Biochemist: The surface this minibinder covers is a mostly helical face of a TFIIS-type domain-containing protein from metagenomes, with aromatic and aliphatic side chains bordered by charged ones.

The target sequence is: MDNFSEINVDLRSNIINELSKYVDTNKAKKIEQSIYNFSKKYAECNDTLFLIESIYENKSNEIISQLSNKDSKYLINSLQDNSIEAENLAFMKPEELNPEKYEEIIKKRELEEYKKNNTKGSSVFKCVKCKKANCQITQKQTRAGDEPPTTFVTCIECGHTFKFN

The starting binder is: SPSASSAEEREEMRKLLAALMRLMRRLQERAEDDDESDDERRERQFLIKAASRAIEKLARKLQ

This is the structural model for those sequences.
């Protein structure tokens, strides 16, 4: 029965079998239990109990994808040496499952935040497109010789760039 | 053609599909919120994926 409000018992057994390709059967059962528990809690917190089987399938696929990752053995090794508890696996964030990739994401995000914070605009210029007064000014010499530089205005809100002067 | 009981099942599936479509619209409207944290975005994207899976299953049964 495709009862979206319940998790099919055969599906649970199939997920345990799939997990057993990567870890021993006892850990596979513990991981599956964490997926089941996560799915119940997630569905309750989001008031989406009618979707619990789809939530379970999604989470199962996420974890199986992480276990099958050929580029990193961190997760499998951590489950083998018990530095990651199998019973808690489904509740862990992506950055806890693959710390190396997370470091790259953090560095990229911090650079983006730094650029955004250092690109704060001025209220002196109003964007001709979105009409908000939050623009950044750049002056460039676009001609050889004796003319003043051309002023370019970039709206921080919508990104539109226009000439001024 | 489906029996009367089967017609009742198809009507319930259409109601569920409509509810899922409404959920999808609400989740997509949240995507326009610039204040959304990375954790909130992950949760929204996860729920969208679960709803899409359910929608796909229902659409196949209603064909």
């Amino acid at each position: 029965m495709d009862n979206f409000s319940e998790i099919n018992v055969d599906l649970r057994s199939n997920i345990i079998n799939e997990l057993s390709k990567y870890v021993d059967t006892n850990k596979a059962k513990k991981i599956e239990q964490s997926i089941y528990n996560f799915s119940k809690k997630y569905a309750e917190c989001n008031d989406t109990l009618f979707l619990i089987e789809s939530i379970y399938e999604n989470k199962s696929n996420e974890i199986i994808s992480q276990l099958s990752n050929k580029d990193s053995k961190y997760l499998i090794n951590s489950l083998q040496d018990n530095s990651i508890e199998a019973e808690n696996l489904a509740f862990m964030k992506p950055e806890e499952l693959n710390p190396e990739k997370y470091e790259e994401i953090i560095k990229k995000r911090e650079l983006e935040e730094y650029k955004k914070n250092n690109t704060k605009g001025s209220s002196v210029f109003k964007c001709v497109k979105c009409k908000k007064a939050n623009c950044q000014i750049t002056q460039k010499q676009t001609r050889a010789g004796d003319e003043p530089p051309t002023t370019f205005v970039t709206c921080i809100e919508c990104g539109h760039t226009f000439k001024f002067n | 053609s489906p029996s009367a009981s089967s017609a009742e099942e198809r009507e319930e599936m259409r109601k569920l599909l409509a509810a899922l479509m409404r959920l999808m619209r609400r989740l997509q409207e949240r995507a326009e919120d610039d204040d959304e944290s990375d954790d909130e975005r992950r949760e929204r994207q996860f729920l969208i994926k679960a709803a899409s899976r359910a929608i796909e299953k229902l659409a196949r049964k209603l064909q």

Structural biologist: Every structure and effect here comes from a computed prediction of the interface, with nothing measured. Each candidate is compared with the template, the best design so far, and its edits carry forward only if it does better.

Biochemist: Binder Leu47 rests against target Tyr42 and Thr48, and binder Ala54 against target Phe4. What is your verdict on Leu47Tyr with Ala54Leu?

Structural biologist: Unfavourable; predicted binding drops sharply. The tyrosine adds target Asn46, Leu51 and Ile55 and hydrogen-bonds to Thr48, while the leucine adds target Phe50 and Leu51. These richer contacts don't explain the loss.

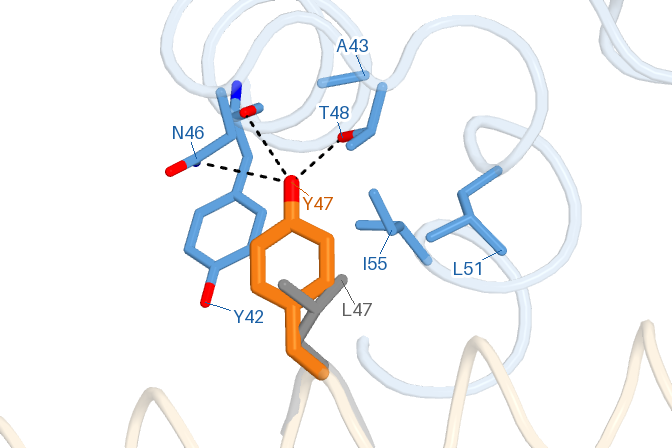
Leu47Tyr is shown near target Tyr42, Thr48 and Leu51, with the old side chain gray, the new one orange and target residues blue. Dashes in these pictures mark polar contacts in a single prediction; a bond that most other predictions lack is treated as absent in the text.

Biochemist: Binder Asp39 pairs with target Lys93, while binder Arg42 pairs with target Glu95 and touches Pro94. Should Asp39Tyr with Arg42Glu go into affinity maturation?

Structural biologist: No; they seem to undermine modelled binding severely. The tyrosine finds no lasting partner, and the glutamate only grazes target Tyr102. Losing both salt bridges is the likely cost.

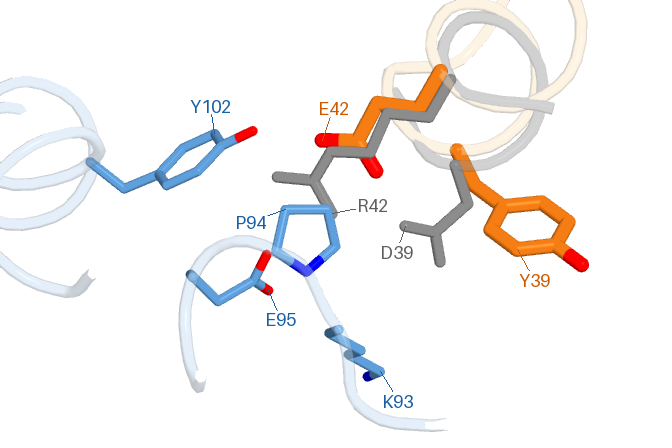
Arg42Glu and Asp39Tyr are shown with target Lys93, Pro94, Glu95 and Tyr102.

Biochemist: On the binder's first helix, Leu20 meets target Phe50 and Leu51, which binder Leu23 brushes. Does Leu20Met with Leu23Ala make it stick better?

Structural biologist: No, predicted binding is much worse. Methionine keeps the same partners, while alanine only skims target Phe50. The leucines may shelter this hydrophobic patch better.

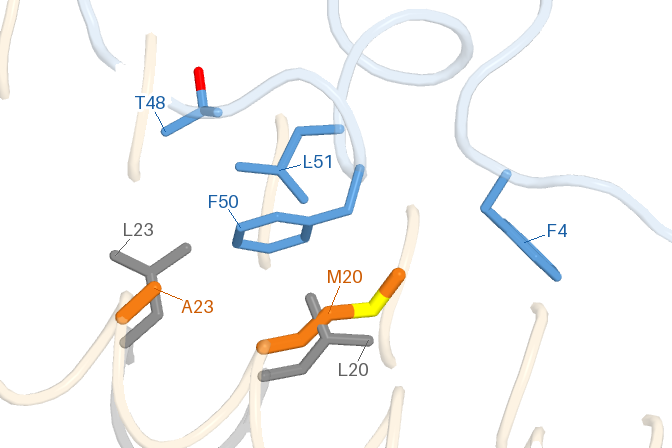
Leu20Met and Leu23Ala are shown with target Thr48, Phe50 and Leu51.

Biochemist: Binder Asp38 forms a salt bridge with target Arg109, and binder Ala50 sits against target Ser54 and Ile55. After Asp38Phe and Ala50Pro, how well does it bind?

Structural biologist: Probably less well, by the prediction. Phenylalanine has no stable contact. Proline adds target Asn58, but binder Arg53 loses its packing. Lacking an amide hydrogen, proline may disturb the second helix.

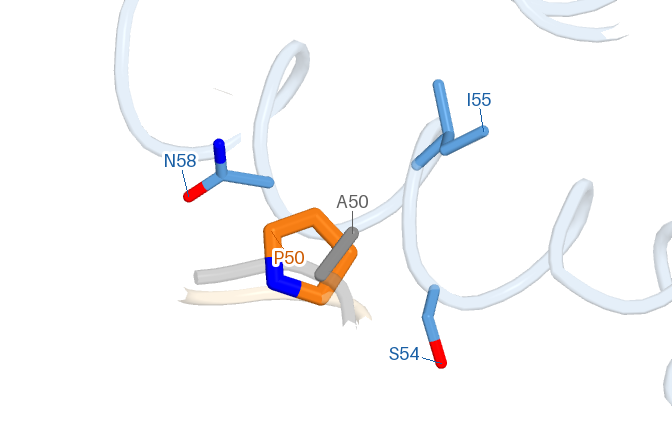
Ala50Pro is shown with target Ser54, Ile55 and Asn58.

Biochemist: Binder Phe46 nestles among target Phe38, Tyr42, Ile55, Asn58, Lys59 and Glu62; binder Arg53 lies along target Ser54 and Glu57. With Phe46Trp and Arg53Leu, is binding stronger or weaker?

Structural biologist: Weaker, as modelled. Tryptophan keeps most of that pocket and hydrogen-bonds to target Glu62, while leucine touches only target Asn58. Binder Asp39 loses its salt bridge, so the pair may shift how the helix sits.

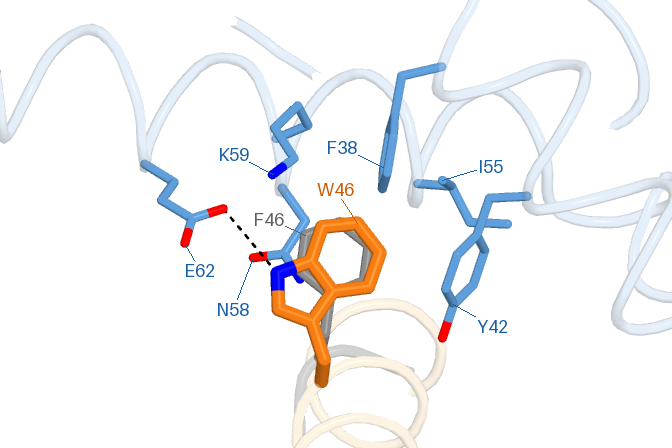
Phe46Trp is shown with target Phe38, Tyr42, Ile55 and Glu62.

Biochemist: Binder Leu23 skims target Thr48, Phe50 and Leu51, and binder Lys49 leans on target Asn58. How do you judge Leu23Ala with Lys49His?

Structural biologist: Unfavourable; computed binding falls steeply. Alanine loses touch with the target, and histidine hardly reaches Asn58. Both candidates containing Leu23Ala fare badly, suggesting that this leucine matters, though neither isolates it.

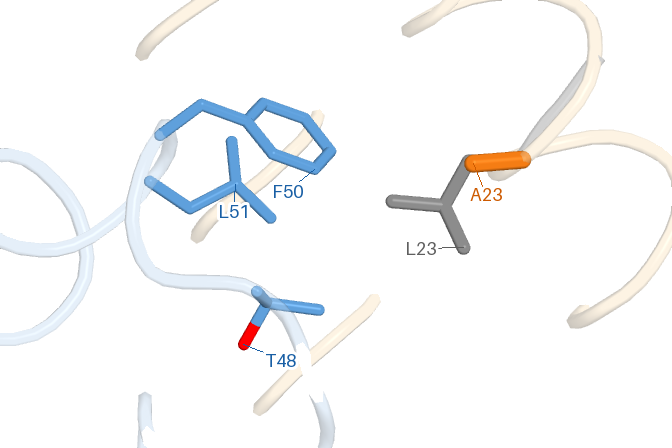
Leu23Ala is shown with target Thr48, Phe50 and Leu51.

Biochemist: Returning to binder Phe46 in its pocket and binder Arg53 beside target Glu57, do Phe46Tyr and Arg53Ala belong in a maturation round?

Structural biologist: No; they are predicted to weaken binding greatly. The binder cannot be placed reliably, so there are no contacts to interpret. Burying a hydroxyl while removing arginine's packing could be costly.

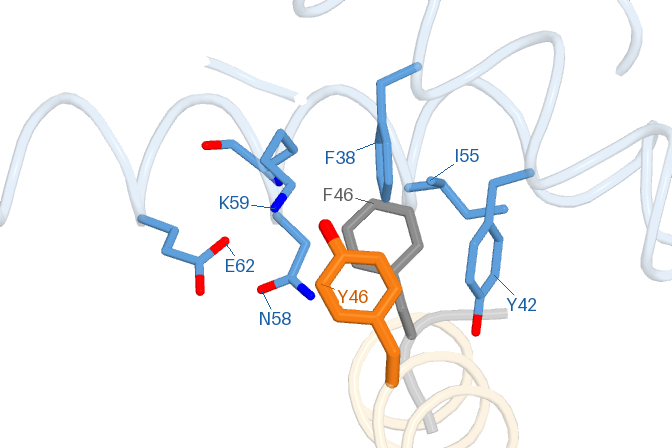
Phe46Tyr is shown with target Phe38, Tyr42, Ile55 and Lys59.

Biochemist: Binder Glu43 has a backbone hydrogen bond with target Tyr42, which binder Phe46 also touches. Does Glu43Ala with Phe46Met improve the grip?

Structural biologist: No, expected binding is far worse, again without a trustworthy arrangement of the complex. Flexible methionine may be a poor substitute for a flat ring among aromatic neighbours, though Glu43Ala could contribute.

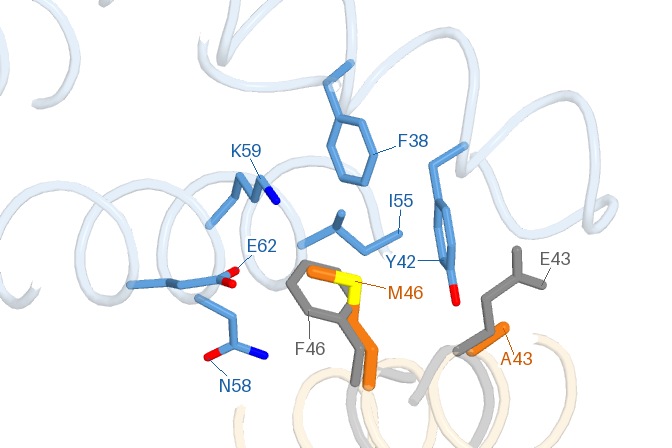
Phe46Met and Glu43Ala are shown with target Phe38, Tyr42 and Ile55.

Biochemist: Binder Ala54 and Leu58 both contact target Phe4. How well does it bind after Ala54Thr and Leu58Val?

Structural biologist: Probably better, the prediction says, so this becomes the template. Both keep target Phe4, and threonine adds packing with target Leu51 and hydrogen bonds to Ser54. Its methyl and hydroxyl plausibly suit that mixed surface, although valine may share the credit.

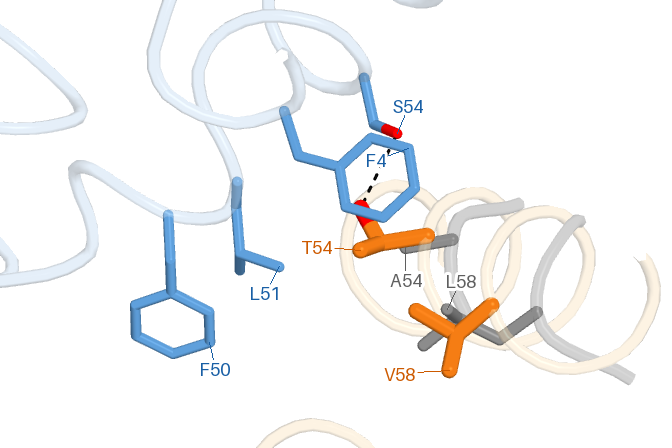
Ala54Thr and Leu58Val are shown with target Phe4, Leu51 and Ser54.

Biochemist: In this template, binder Met13 touches target Phe4, and binder Ala50 still faces target Ser54 and Ile55. Stronger or weaker with Met13Asn and Ala50His?

Structural biologist: Much weaker in the prediction, with no dependable placement. Histidine may be too large where the helices approach, and asparagine is probably a poorer partner for an aromatic ring.

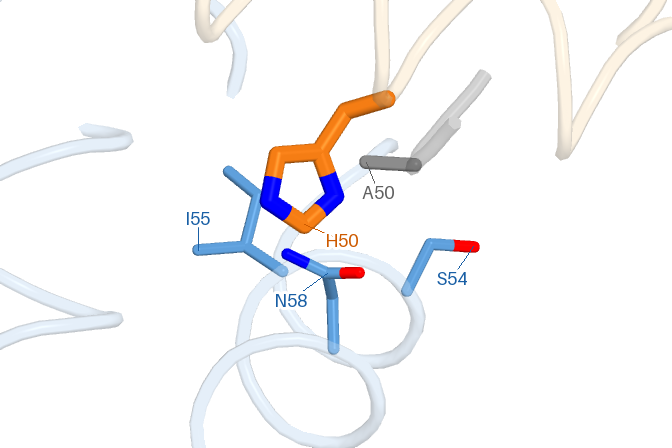
Ala50His is shown with target Ser54, Ile55 and Asn58.

Biochemist: Binder Leu20 covers target Phe50, and binder Ala50 adjoins target Ser54 and Ile55. What verdict do Leu20Asn and Ala50Val get?

Structural biologist: Unfavourable; modelled binding goes down. Valine adds target Leu51 and Asn58, but asparagine only brushes Phe50, and binder Phe46 loses target Phe38. Reduced hydrophobic cover from the first helix is a plausible cause.

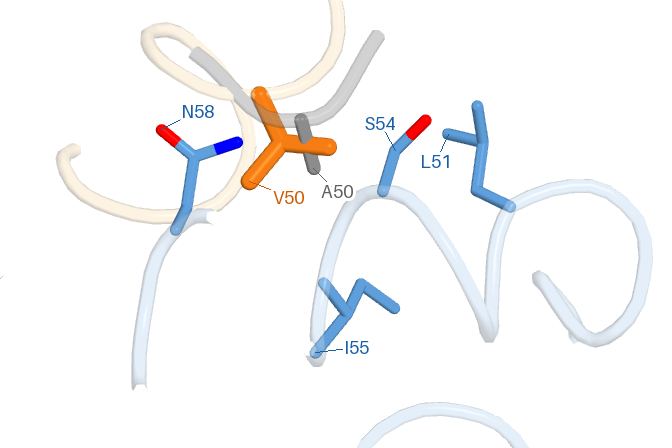
Ala50Val is shown with target Leu51, Ser54, Ile55 and Asn58.

Biochemist: Binder Ala19 has no regular partner, and binder Asp38 pairs with target Arg109. Should Ala19Lys and Asp38Phe go forward for maturation?

Structural biologist: Yes; they seem to boost predicted binding, and both join the template. Lysine lies against target Phe50, presumably through its methylenes, and phenylalanine meets target Ile105. Binder Asp39 picks up target Arg109, perhaps compensating for the lost bridge. Asp38Phe finds no such packing in the proline candidate, so context appears to matter.

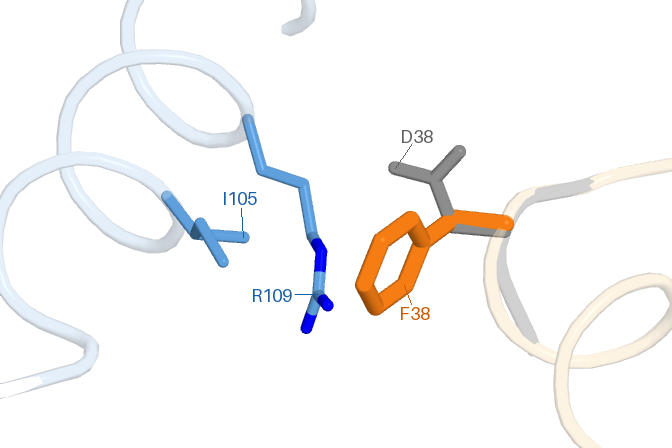
Asp38Phe is shown with target Ile105 and Arg109, the old binder laid onto the new pose.

Biochemist: Binder Arg42 bridges to target Glu95, and binder Thr54 hydrogen-bonds to target Ser54. Do Arg42Tyr and Thr54Ala help it stick?

Structural biologist: No, they worsen computed binding. Tyrosine retains target Pro94 and hydrogen-bonds to Glu62, but the bridges to target Glu95 and Lys93 disappear. Alanine scarcely reaches threonine's partners. Either loss could be responsible.

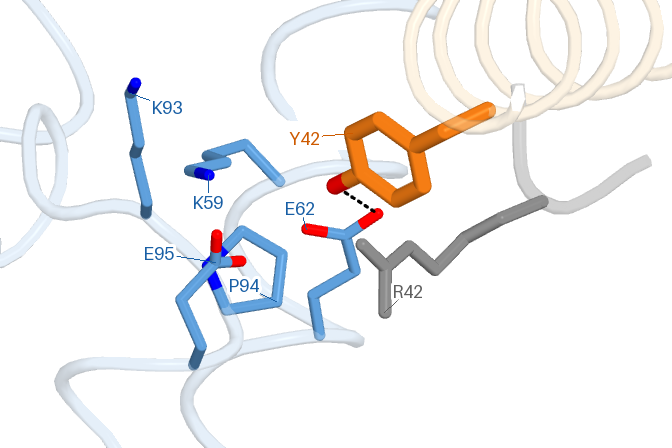
Arg42Tyr is shown with target Glu62, Lys93, Pro94 and Glu95.

Biochemist: Binder Phe46 fills the pocket beside target Phe38, and binder Val58 touches target Phe4. After Phe46Tyr and Val58Arg, how is binding?

Structural biologist: Probably far poorer, as predicted. Tyrosine hydrogen-bonds to the target backbone at Ile55 and Lys59 but loses Phe38. Arginine only grazes target Phe4, which binder Met13 also leaves. New polar contacts apparently don't repay the lost packing.

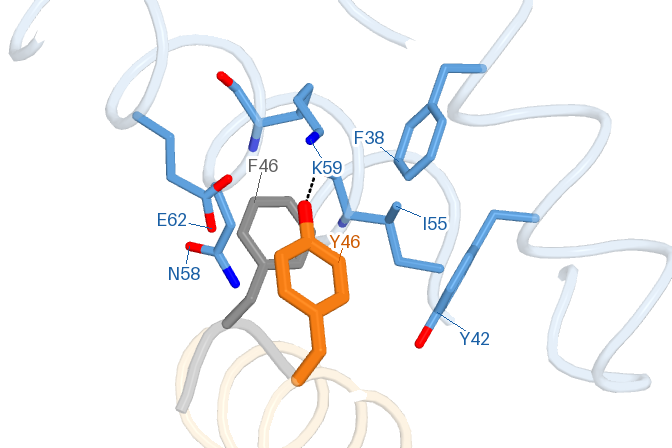
Phe46Tyr is shown with target Phe38, Ile55, Asn58 and Lys59.

Biochemist: Binder Ala50 meets target Ser54 and Ile55, while binder Arg53 now bridges to target Glu57 and hydrogen-bonds to Asn58. Which word fits Ala50Val with Arg53His, stronger or weaker?

Structural biologist: Neither; predicted binding is about equal, so the template stays. Valine adds target Asn58, and histidine keeps the hydrogen bond but loses the salt bridge. Gains and losses may cancel.

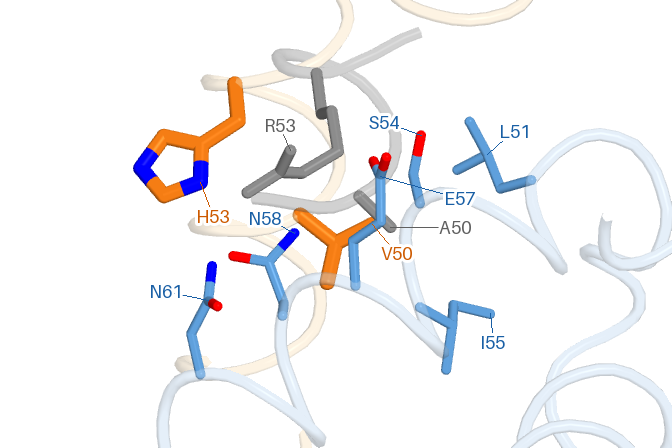
Ala50Val and Arg53His are shown with target Ser54, Ile55, Glu57 and Asn58.

Biochemist: Binder Leu23 now rests on target Phe50, while Asp35, in the binder's loop, has no persistent contact. What is the verdict on Leu23Lys with Asp35Val?

Structural biologist: Unfavourable; expected binding falls a long way. Lysine still touches target Phe50 and valine stays clear of the target, so the contacts offer little explanation. Charge beside a hydrophobic patch, or an altered loop, might be responsible.

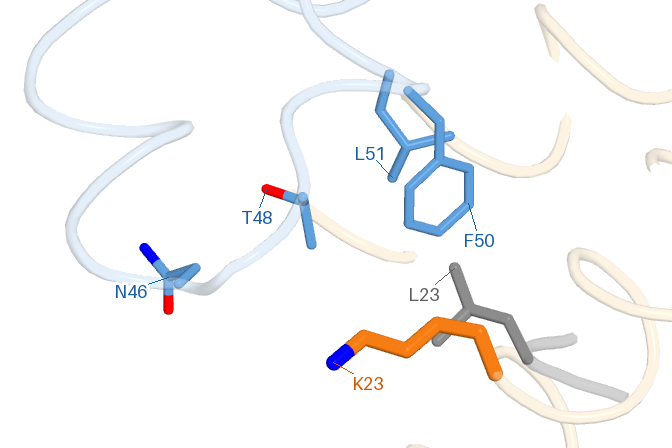
Leu23Lys is shown with target Thr48, Phe50 and Leu51.

Biochemist: Which design comes out best overall?

Structural biologist: The one carrying Ala19Lys, Asp38Phe, Ala54Thr and Leu58Val. It is predicted to bind better than the start, with a confidently modelled interface.

Its sequence is: SPSASSAEEREEMRKLLAKLMRLMRRLQERAEDDDESFDERRERQFLIKAASRTIEKVARKLQ

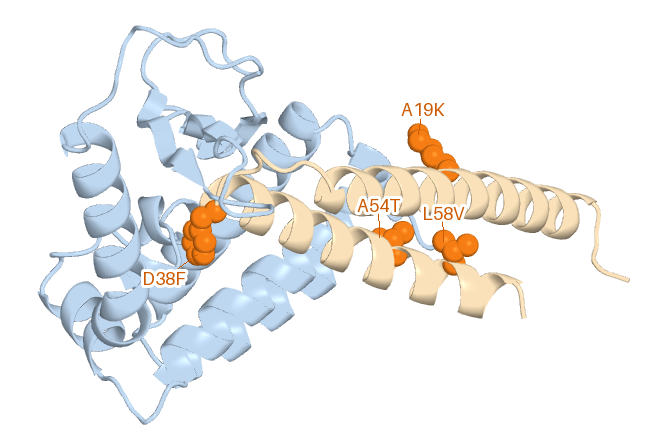
The final complex is shown with the target pale blue, the binder pale orange and side chains that differ from the start as orange spheres.

Biochemist: What does this target want from a binder?

Structural biologist: Because the edits come in pairs, individual preferences are inferences. On the binder's second helix, the predictions favour phenylalanine at 46 for the pocket by target Phe38 and Tyr42, and a small residue at 50, where valine can be tolerated. They favour threonine at 54 together with valine at 58, covering target Phe4 and bonding to target Ser54.

On the first helix, they favour hydrophobic Met13, Leu16, Leu20 and Leu23 over target Phe4 and Phe50. Binder Lys19 and Phe38 together add packing at target Phe50 and Ile105. Around the edge, binder Asp39 complements target Lys93 and Arg109, while binder Arg42, Arg53, Lys57 and Lys61 meet acidic target residues.

The predictions argue against replacing binder Phe46, putting proline or histidine at 50, enlarging 47 and 54 together, making the first helix's hydrophobic contacts smaller or polar, and giving up the charges at 39 and 42.